Designing an antibody Fv against a Pseudomonas DUF1311 protein

The target was a DUF1311 domain-containing protein from Pseudomonas: MNITKKALIFLLPATLWSIASDAYALDCENIIASAQIDACAKSKKESTDKTLNEIYKKLIIRIKEQYAPDPEMGERYLSKLKNSQRAWITLRDANCELESFLADPSSPAHETLTNNCITKMSRERSAYLDQTQP

The starting Fv, with heavy (HC) and light (LC) chains each numbered sequentially: VH: QITLKESGPTLVKPTQTLTLTCTFSGFSSYILMPEESWIRQPPGKALEWLASIEIDDSKYYNPSLKSRLTVTKDTSKNQVVLTMTNMDPVDTATYYCAREFIDIIEYWGQGTLVTVSS VL: DIQMTQSPSSLSTSVGDRVTITCRASQDISDKLAWYQQKPGKAPKLLIYDASNLQSGVASRFSGSGSGTDFTFTISSLQPEDVATYFCQQSSKGTWTFGQGTKLEIK

Computed backbone of the complex, before any changes:
Amino acid sequence: MNITKKALIFLLPATLWSIASDAYALDCENIIASAQIDACAKSKKESTDKTLNEIYKKLIIRIKEQYAPDPEMGERYLSKLKNSQRAWITLRDANCELESFLADPSSPAHETLTNNCITKMSRERSAYLDQTQP
Amino acid sequence: QITLKESGPTLVKPTQTLTLTCTFSGFSSYILMPEESWIRQPPGKALEWLASIEIDDSKYYNPSLKSRLTVTKDTSKNQVVLTMTNMDPVDTATYYCAREFIDIIEYWGQGTLVTVSS
Amino acid sequence: DIQMTQSPSSLSTSVGDRVTITCRASQDISDKLAWYQQKPGKAPKLLIYDASNLQSGVASRFSGSGSGTDFTFTISSLQPEDVATYFCQQSSKGTWTFGQGTKLEIK
Repeated sequence: MNITKKALIFLLPATLWSIASDAYALDCENIIASAQIDACAKSKKESTDKTLNEIYKKLIIRIKEQYAPDPEMGERYLSKLKNSQRAWITLRDANCELESFLADPSSPAHETLTNNCITKMSRERSAYLDQTQP
Repeated sequence: QITLKESGPTLVKPTQTLTLTCTFSGFSSYILMPEESWIRQPPGKALEWLASIEIDDSKYYNPSLKSRLTVTKDTSKNQVVLTMTNMDPVDTATYYCAREFIDIIEYWGQGTLVTVSS
Repeated sequence: DIQMTQSPSSLSTSVGDRVTITCRASQDISDKLAWYQQKPGKAPKLLIYDASNLQSGVASRFSGSGSGTDFTFTISSLQPEDVATYFCQQSSKGTWTFGQGTKLEIK
């Protein structure tokens, strides 16, 4: 499970009876501090990347099943799908550089803008792949 | 930004089983669309593909070595493991792990020399 | 199995010269061919994928062409840092085969 512990764990070693990271990082429905904003953006990006991988993996499986009678055609379709996904990742990275352009590259704000952008683009890509008719 | 590191023994005896682990690291702890492979290169010789594992867990092996190879993946640890049984001095080589996308190897590990000798 | 025949096996030429290396597949592999550069003691580096596409961050003096069974790799103007072994790799049909390599040296 994705339980994290950071600076608060170092400051309160005697109180680590239960992992305190749950109390600060994982309540993204009730954001009250800027550190929660950054942690939540990262958590959403990781969750949407995981979802995108599952959808892409399921699409590959569907294509292999649908083209089982003609495996060479299936391989050609999969090659085009992989090319499409590679192009999308390049676009995603370039666009998210634009969305984070004004923030200091070493700052938490830059990382959060990047993660929010990746989350938005990955959700859109997942929807596209879900609708793909091989 | 993405790095690959091979780990395991550098010296094995004939007939022993080689186990190599490839560990991935980079900007994100989660690698989008990971496909991984193992390639070896005997000293002064051509590269030889050993095995690949795709995102849907499909595994592919070099047909001449298939009976000796097993590849597995642990996505929670960002690791891919190669097992090669019945090692022989002719298997002495630099072993590379690699990350691929669309059958194109974009990232290679630094390689680890495995010597098979008595 | 798809055999990859690469030529020449070695080449010695001058800085600024045009270099041409060829790779022939024993079967039609469409455009599923990549070109790599390997310097002594180092892992290979991808230069060209799908026969003609330049990998990001690779100098524009490198190029590739071909489809089917006959493929060509070109360095338009050889630089001192291009001394290396170059090889092709096919990825058609679920298995991978590498060419034997071409050692490139400067006179």

All structures and outcomes below were predicted by computation, and none was tested experimentally.

With HC Tyr30Leu, Leu32Gln and Ile102Leu, the binder was predicted to engage the target less well than the starting design, which remained the baseline. In CDR-H1, HC Leu30 lost the tyrosine's contact with target Lys50. HC Gln32 gained a backbone hydrogen bond to target Asn53 but let go of target Asp49 and Leu52. In CDR-H3, HC Leu102 added a backbone hydrogen bond to target Arg86. The lost packing may have outweighed the new bonds.

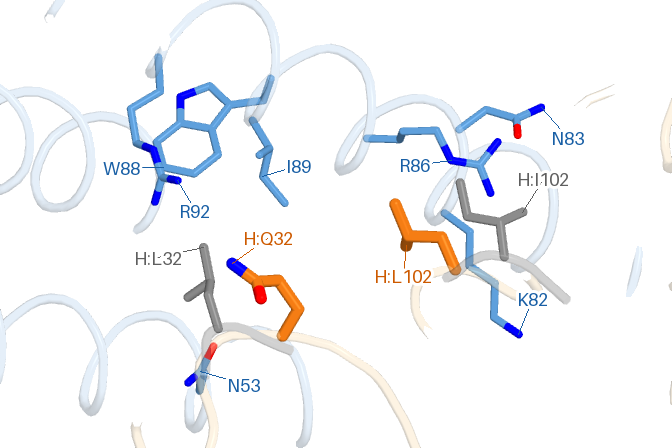
HC Leu32Gln and Ile102Leu, with old side chains gray, new ones orange, and target residues including Asn53, Arg86 and Ile89 blue. In every panel, a dashed line is a polar contact in that particular model; the text follows the consensus of the predictions, so the two can differ.

Engineered into the baseline, HC Met33Phe and Phe101Arg tightened predicted binding, and both were carried forward. HC Phe33 kept the methionine's contacts with target Leu52, Tyr56 and Gln85 and also reached Trp88 and Ile89, suggesting that the ring filled this largely hydrophobic patch better. HC Arg101 stayed against target Ile89 but left Arg86 and approached the similarly charged Arg92. The ring seemed the likelier benefit, although neither replacement was tried alone.

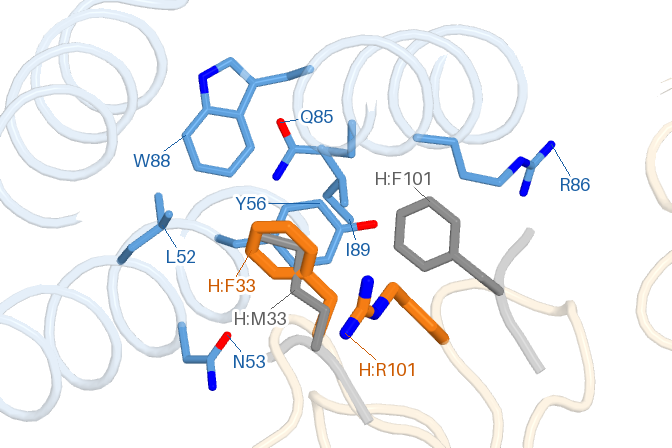
HC Met33Phe and Phe101Arg beside target Leu52, Tyr56, Trp88 and Ile89.

When the binder carried HC Ile55Pro and Asp103Asn, its predicted affinity fell sharply, and the baseline stood. In CDR-H2, HC Ile55 had lain against target Asn53, Tyr56 and Lys57, of which proline retained only Tyr56. Neutral HC Asn103 gave up the aspartate's salt bridge to target Lys82. Either loss could have been costly.

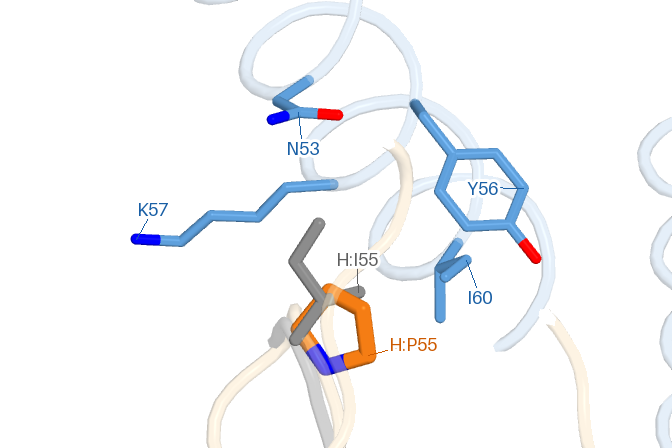
HC Ile55Pro beside target Asn53, Tyr56 and Lys57.

Relative to the baseline, HC Arg101Phe and Ile104Ala weakened the modelled association and were dropped. The restored HC Phe101 leaned on target Gln85 and Arg86 instead of Ile89. The short HC Ala104 lost contact with target Arg86, and HC Ile102 lost its backbone hydrogen bond there. A salt bridge from HC Glu106 to the same arginine apparently did not compensate.

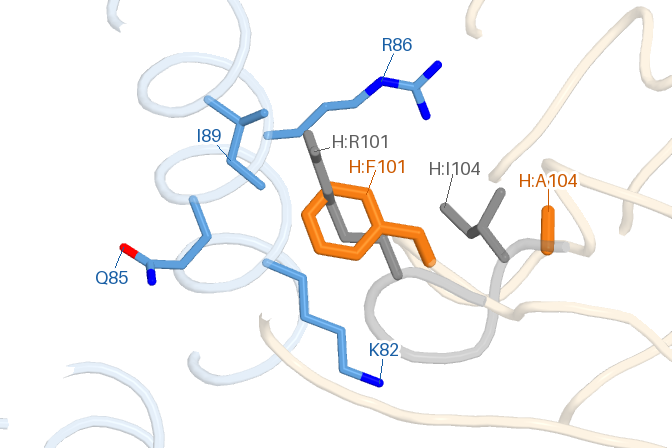
HC Arg101Phe and Ile104Ala near target Gln85, Arg86 and Ile89, with the old binder laid onto the new pose.

The variant with HC Ile31Leu, HC Phe33Met and LC Lys32Asp was predicted to bind less avidly than the baseline and was set aside. HC Leu31 made a backbone hydrogen bond to target Asn53, and LC Asp32, in CDR-L1, turned a like-charge encounter with target Arg86 into a salt bridge. However, HC Met33 no longer reached target Trp88 or Ile89. Losing the ring may have masked a useful change in charge.

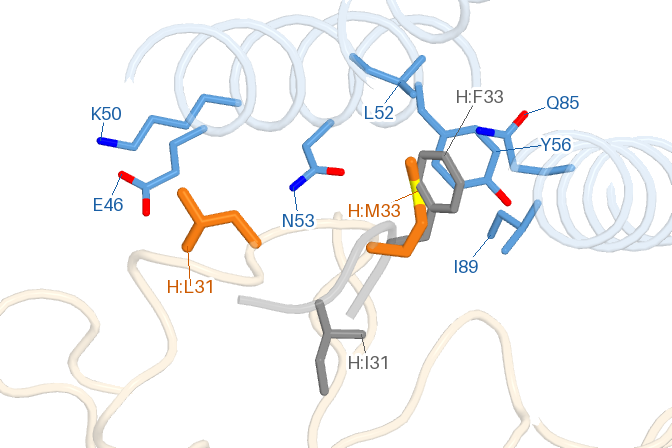
HC Phe33Met and Ile31Leu beside target Leu52, Asn53, Tyr56 and Gln85.

Once the binder took on HC Ile55Trp and Ile104Trp, its predicted engagement was severely impaired, so neither was kept. HC Ile55 had rested along the target helix bearing Tyr56, and HC Ile104 against target Arg86. The variant could not be placed reliably, leaving no new contacts to interpret. Tryptophan may have been too bulky at one or both sites.

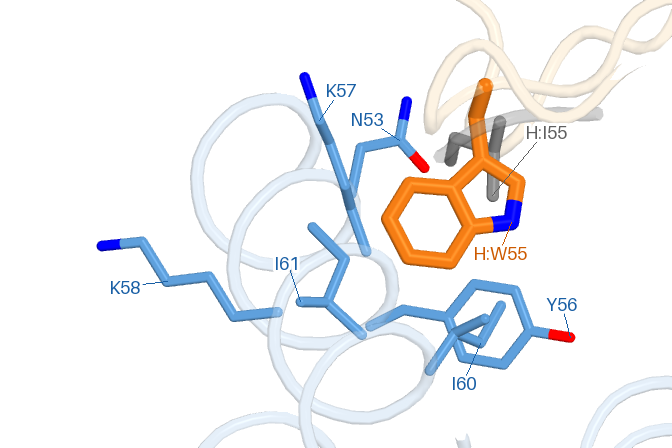
HC Ile55Trp near target Asn53, Tyr56 and Lys57, with the variant laid onto the earlier design's pose.

Introduced into the baseline, HC Tyr30Ser and Ile102Leu tightened computed binding, and this variant became the baseline. HC Ser30, like the tyrosine in the preceding baseline, only grazed the target. HC Leu102 preserved the contacts with target Lys82, Gln85 and Arg86 and added Tyr56, while HC Glu35 formed a salt bridge to target Lys82. Leucine branches farther from the backbone than isoleucine, which may have improved the fit. The same replacement had not reached target Tyr56 in the first variant, so its value probably depended on its neighbours.

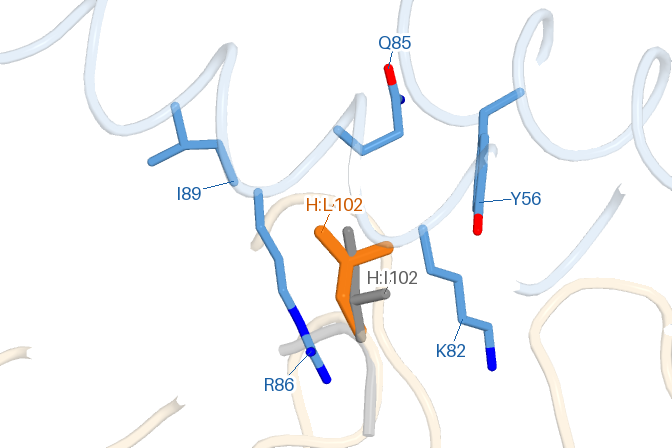
HC Ile102Leu beside target Tyr56, Lys82, Gln85 and Arg86.

With HC Ile31Phe, HC Glu106Leu and LC Lys32Asp in the binder, predicted affinity rose greatly, and all three joined the baseline. LC Lys32 had hydrogen-bonded to target Asn83 while holding a positive charge near target Arg86. The aspartate instead formed a salt bridge with that arginine and a hydrogen bond with target Ser79. HC Phe31 kept the backbone bond to target Asn53, and HC position 106 had no persistent contact before or after. Elsewhere, HC Tyr60 engaged target Glu75, and HC Arg101 no longer sat near target Arg92. Better charge matching was a plausible cause, though no replacement was isolated.

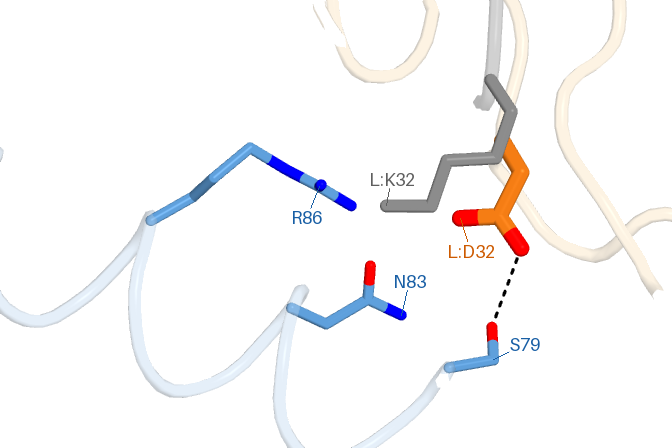
LC Lys32Asp beside target Ser79, Asn83 and Arg86.

Compared with the baseline, HC Phe31Leu and Phe33Tyr greatly weakened the predicted association and were discarded. HC Leu31 retained the backbone bond to target Asn53, but HC Tyr33 lost its hold on the whole patch around target Leu52 and Trp88. Tyrosine adds only a hydroxyl, but burying that polar group among hydrophobic side chains may have been expensive.

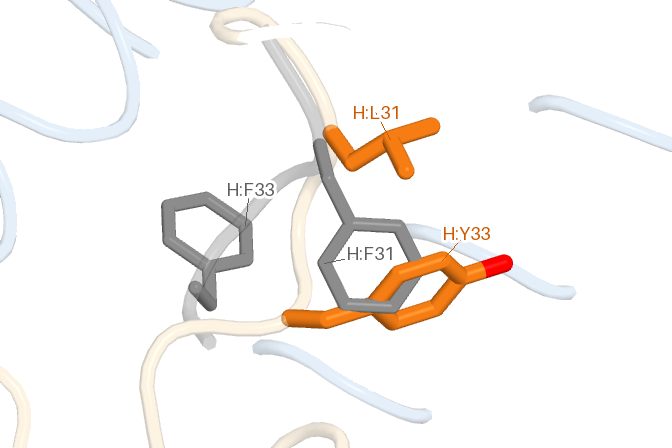
HC Phe33Tyr and Phe31Leu, with the old binder laid onto the new pose and no target residue close enough to draw.

The HC Ser30Tyr, Ser58Arg and Leu102Phe variant was expected to bind less avidly, leaving the baseline unchanged. HC Tyr30 added contact with target Lys50, and HC Phe102 touched the same residues as leucine. HC Arg58 reached target Leu78 but exchanged a hydrogen bond to target Lys64 for a positive charge beside it. Repulsion there may have contributed, as may the loss of the salt bridge between HC Glu35 and target Lys82.

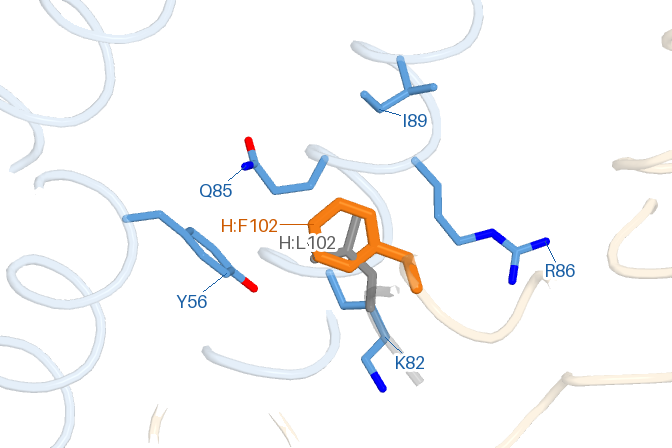
HC Leu102Phe beside target Tyr56, Lys82, Gln85 and Arg86.

When the binder took on HC Tyr60Trp and LC Asp31Ala, its predicted engagement was roughly preserved, and the baseline was retained. HC Trp60 still lay against target Glu75 but lacked the tyrosine's hydrogen bonds to target Lys64 and Glu75. LC Ala31 lost only a glancing contact with target Asn83. The salt bridge from LC Asp32 to target Arg86 also disappeared, suggesting that not every polar link was essential.

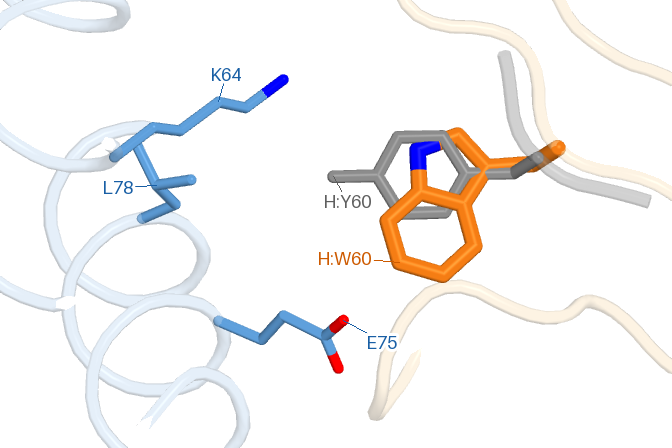
HC Tyr60Trp beside target Lys64, Glu75 and Leu78.

Built into the baseline, HC Leu32Arg, HC Ile104Asn and LC Gly94Met loosened predicted binding drastically and were not kept. HC Leu32 had nestled against target Asp49 and Leu52, and HC Ile104 against target Arg86, while LC Gly94 in CDR-L3 had merely brushed target Glu75. No dependable arrangement emerged for this complex, so lost hydrophobic packing remained only a possible explanation.

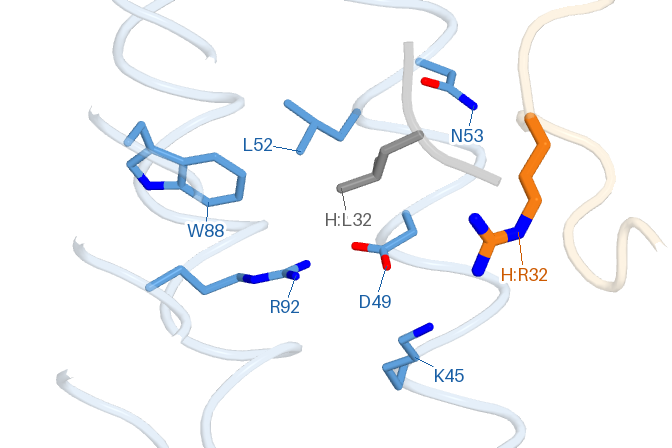
HC Leu32Arg near target Asp49, Leu52 and Arg92, with the variant laid onto the earlier design's pose.

When the binder carried HC Ser28Arg and Leu32Asn, its computed affinity dropped steeply, and the baseline stood. The binder sat differently, with HC Arg28 hydrogen-bonding to target His110 and the backbone of target Pro105, whereas the serine had lacked a stable partner. HC Asn32 lost the leucine's contacts with target Asp49 and Leu52. Like glutamine and arginine before it, asparagine may have been too polar there.

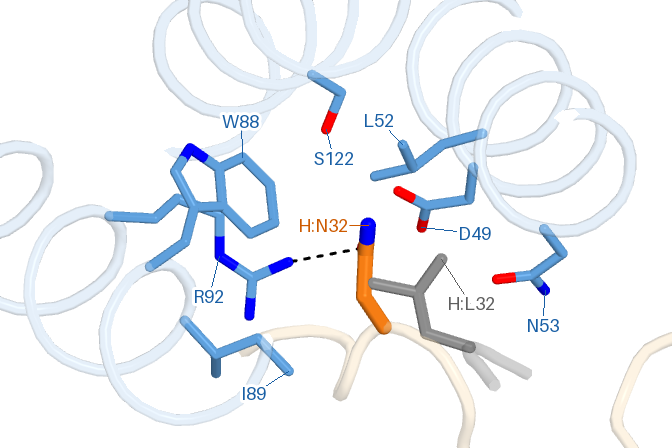
HC Leu32Asn with target Asp49, Leu52, Trp88 and Ile89.

Against the baseline, HC Phe31Val, HC Phe33Tyr and LC Asp50Asn greatly weakened the modelled association and were dropped. HC Val31 lost the backbone bond to target Asn53. HC Tyr33 stayed in the patch this time and hydrogen-bonded to target Gln85, but missed Trp88. In CDR-L2, LC Asn50 reduced a salt bridge with target Arg86 to a hydrogen bond. Any of these could have contributed.

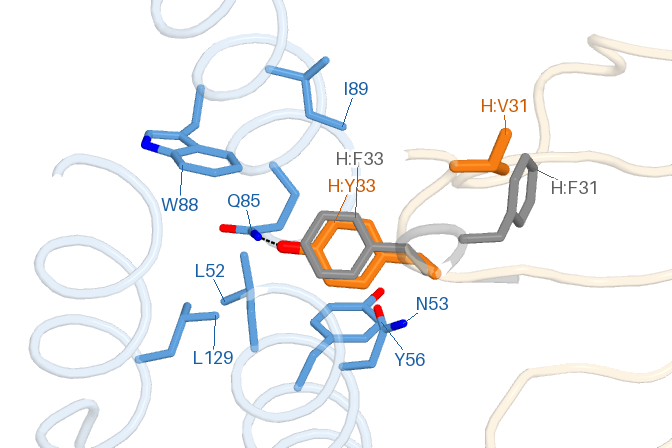
HC Phe33Tyr and Phe31Val beside target Asn53, Tyr56, Gln85 and Trp88.

The best design carried HC Tyr30Ser, Ile31Phe, Met33Phe, Phe101Arg, Ile102Leu and Glu106Leu, plus LC Lys32Asp. It had a confidently modelled interface and was predicted to bind far better than the start.

Its sequence: VH: QITLKESGPTLVKPTQTLTLTCTFSGFSSSFLFPEESWIRQPPGKALEWLASIEIDDSKYYNPSLKSRLTVTKDTSKNQVVLTMTNMDPVDTATYYCARERLDIILYWGQGTLVTVSS VL: DIQMTQSPSSLSTSVGDRVTITCRASQDISDDLAWYQQKPGKAPKLLIYDASNLQSGVASRFSGSGSGTDFTFTISSLQPEDVATYFCQQSSKGTWTFGQGTKLEIK

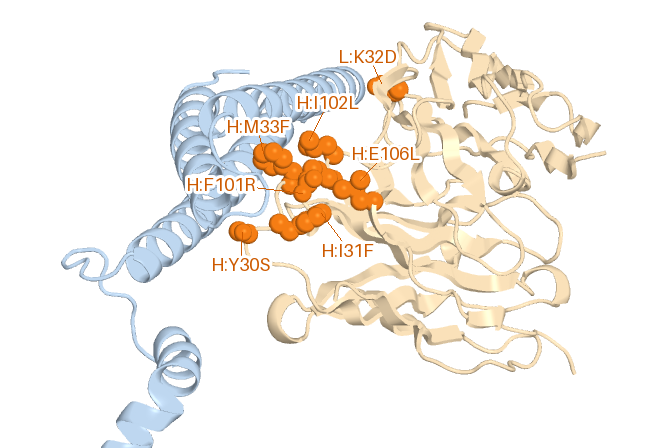
The final complex, with the target pale blue, the binder pale orange, and side chains that differ from the start as orange spheres.

The predictions favored a hydrophobic centre laid against the target's helices, although replacements always came in groups and each preference was therefore inferred. HC position 33 was best served by phenylalanine, reaching target Leu52, Tyr56, Trp88 and Ile89. Around it, the models favored leucine at HC positions 32 and 102 and isoleucine at HC positions 55 and 104, with CDR-H1 backbone hydrogen bonds to target Asn53.

They also favored acidic partners for the target's positive charges: HC Asp56 for target Lys64, HC Glu35, Glu54 and Asp103 for target Lys82, and LC Asp32 and Asp50 for target Arg86. Variants fared worse in prediction when they had a polar residue at HC position 32, tyrosine or methionine at HC position 33, or very different side chains in place of HC Ile55 and Ile104. So did those that placed arginine beside target Lys64 or neutralized HC Asp103 or LC Asp50.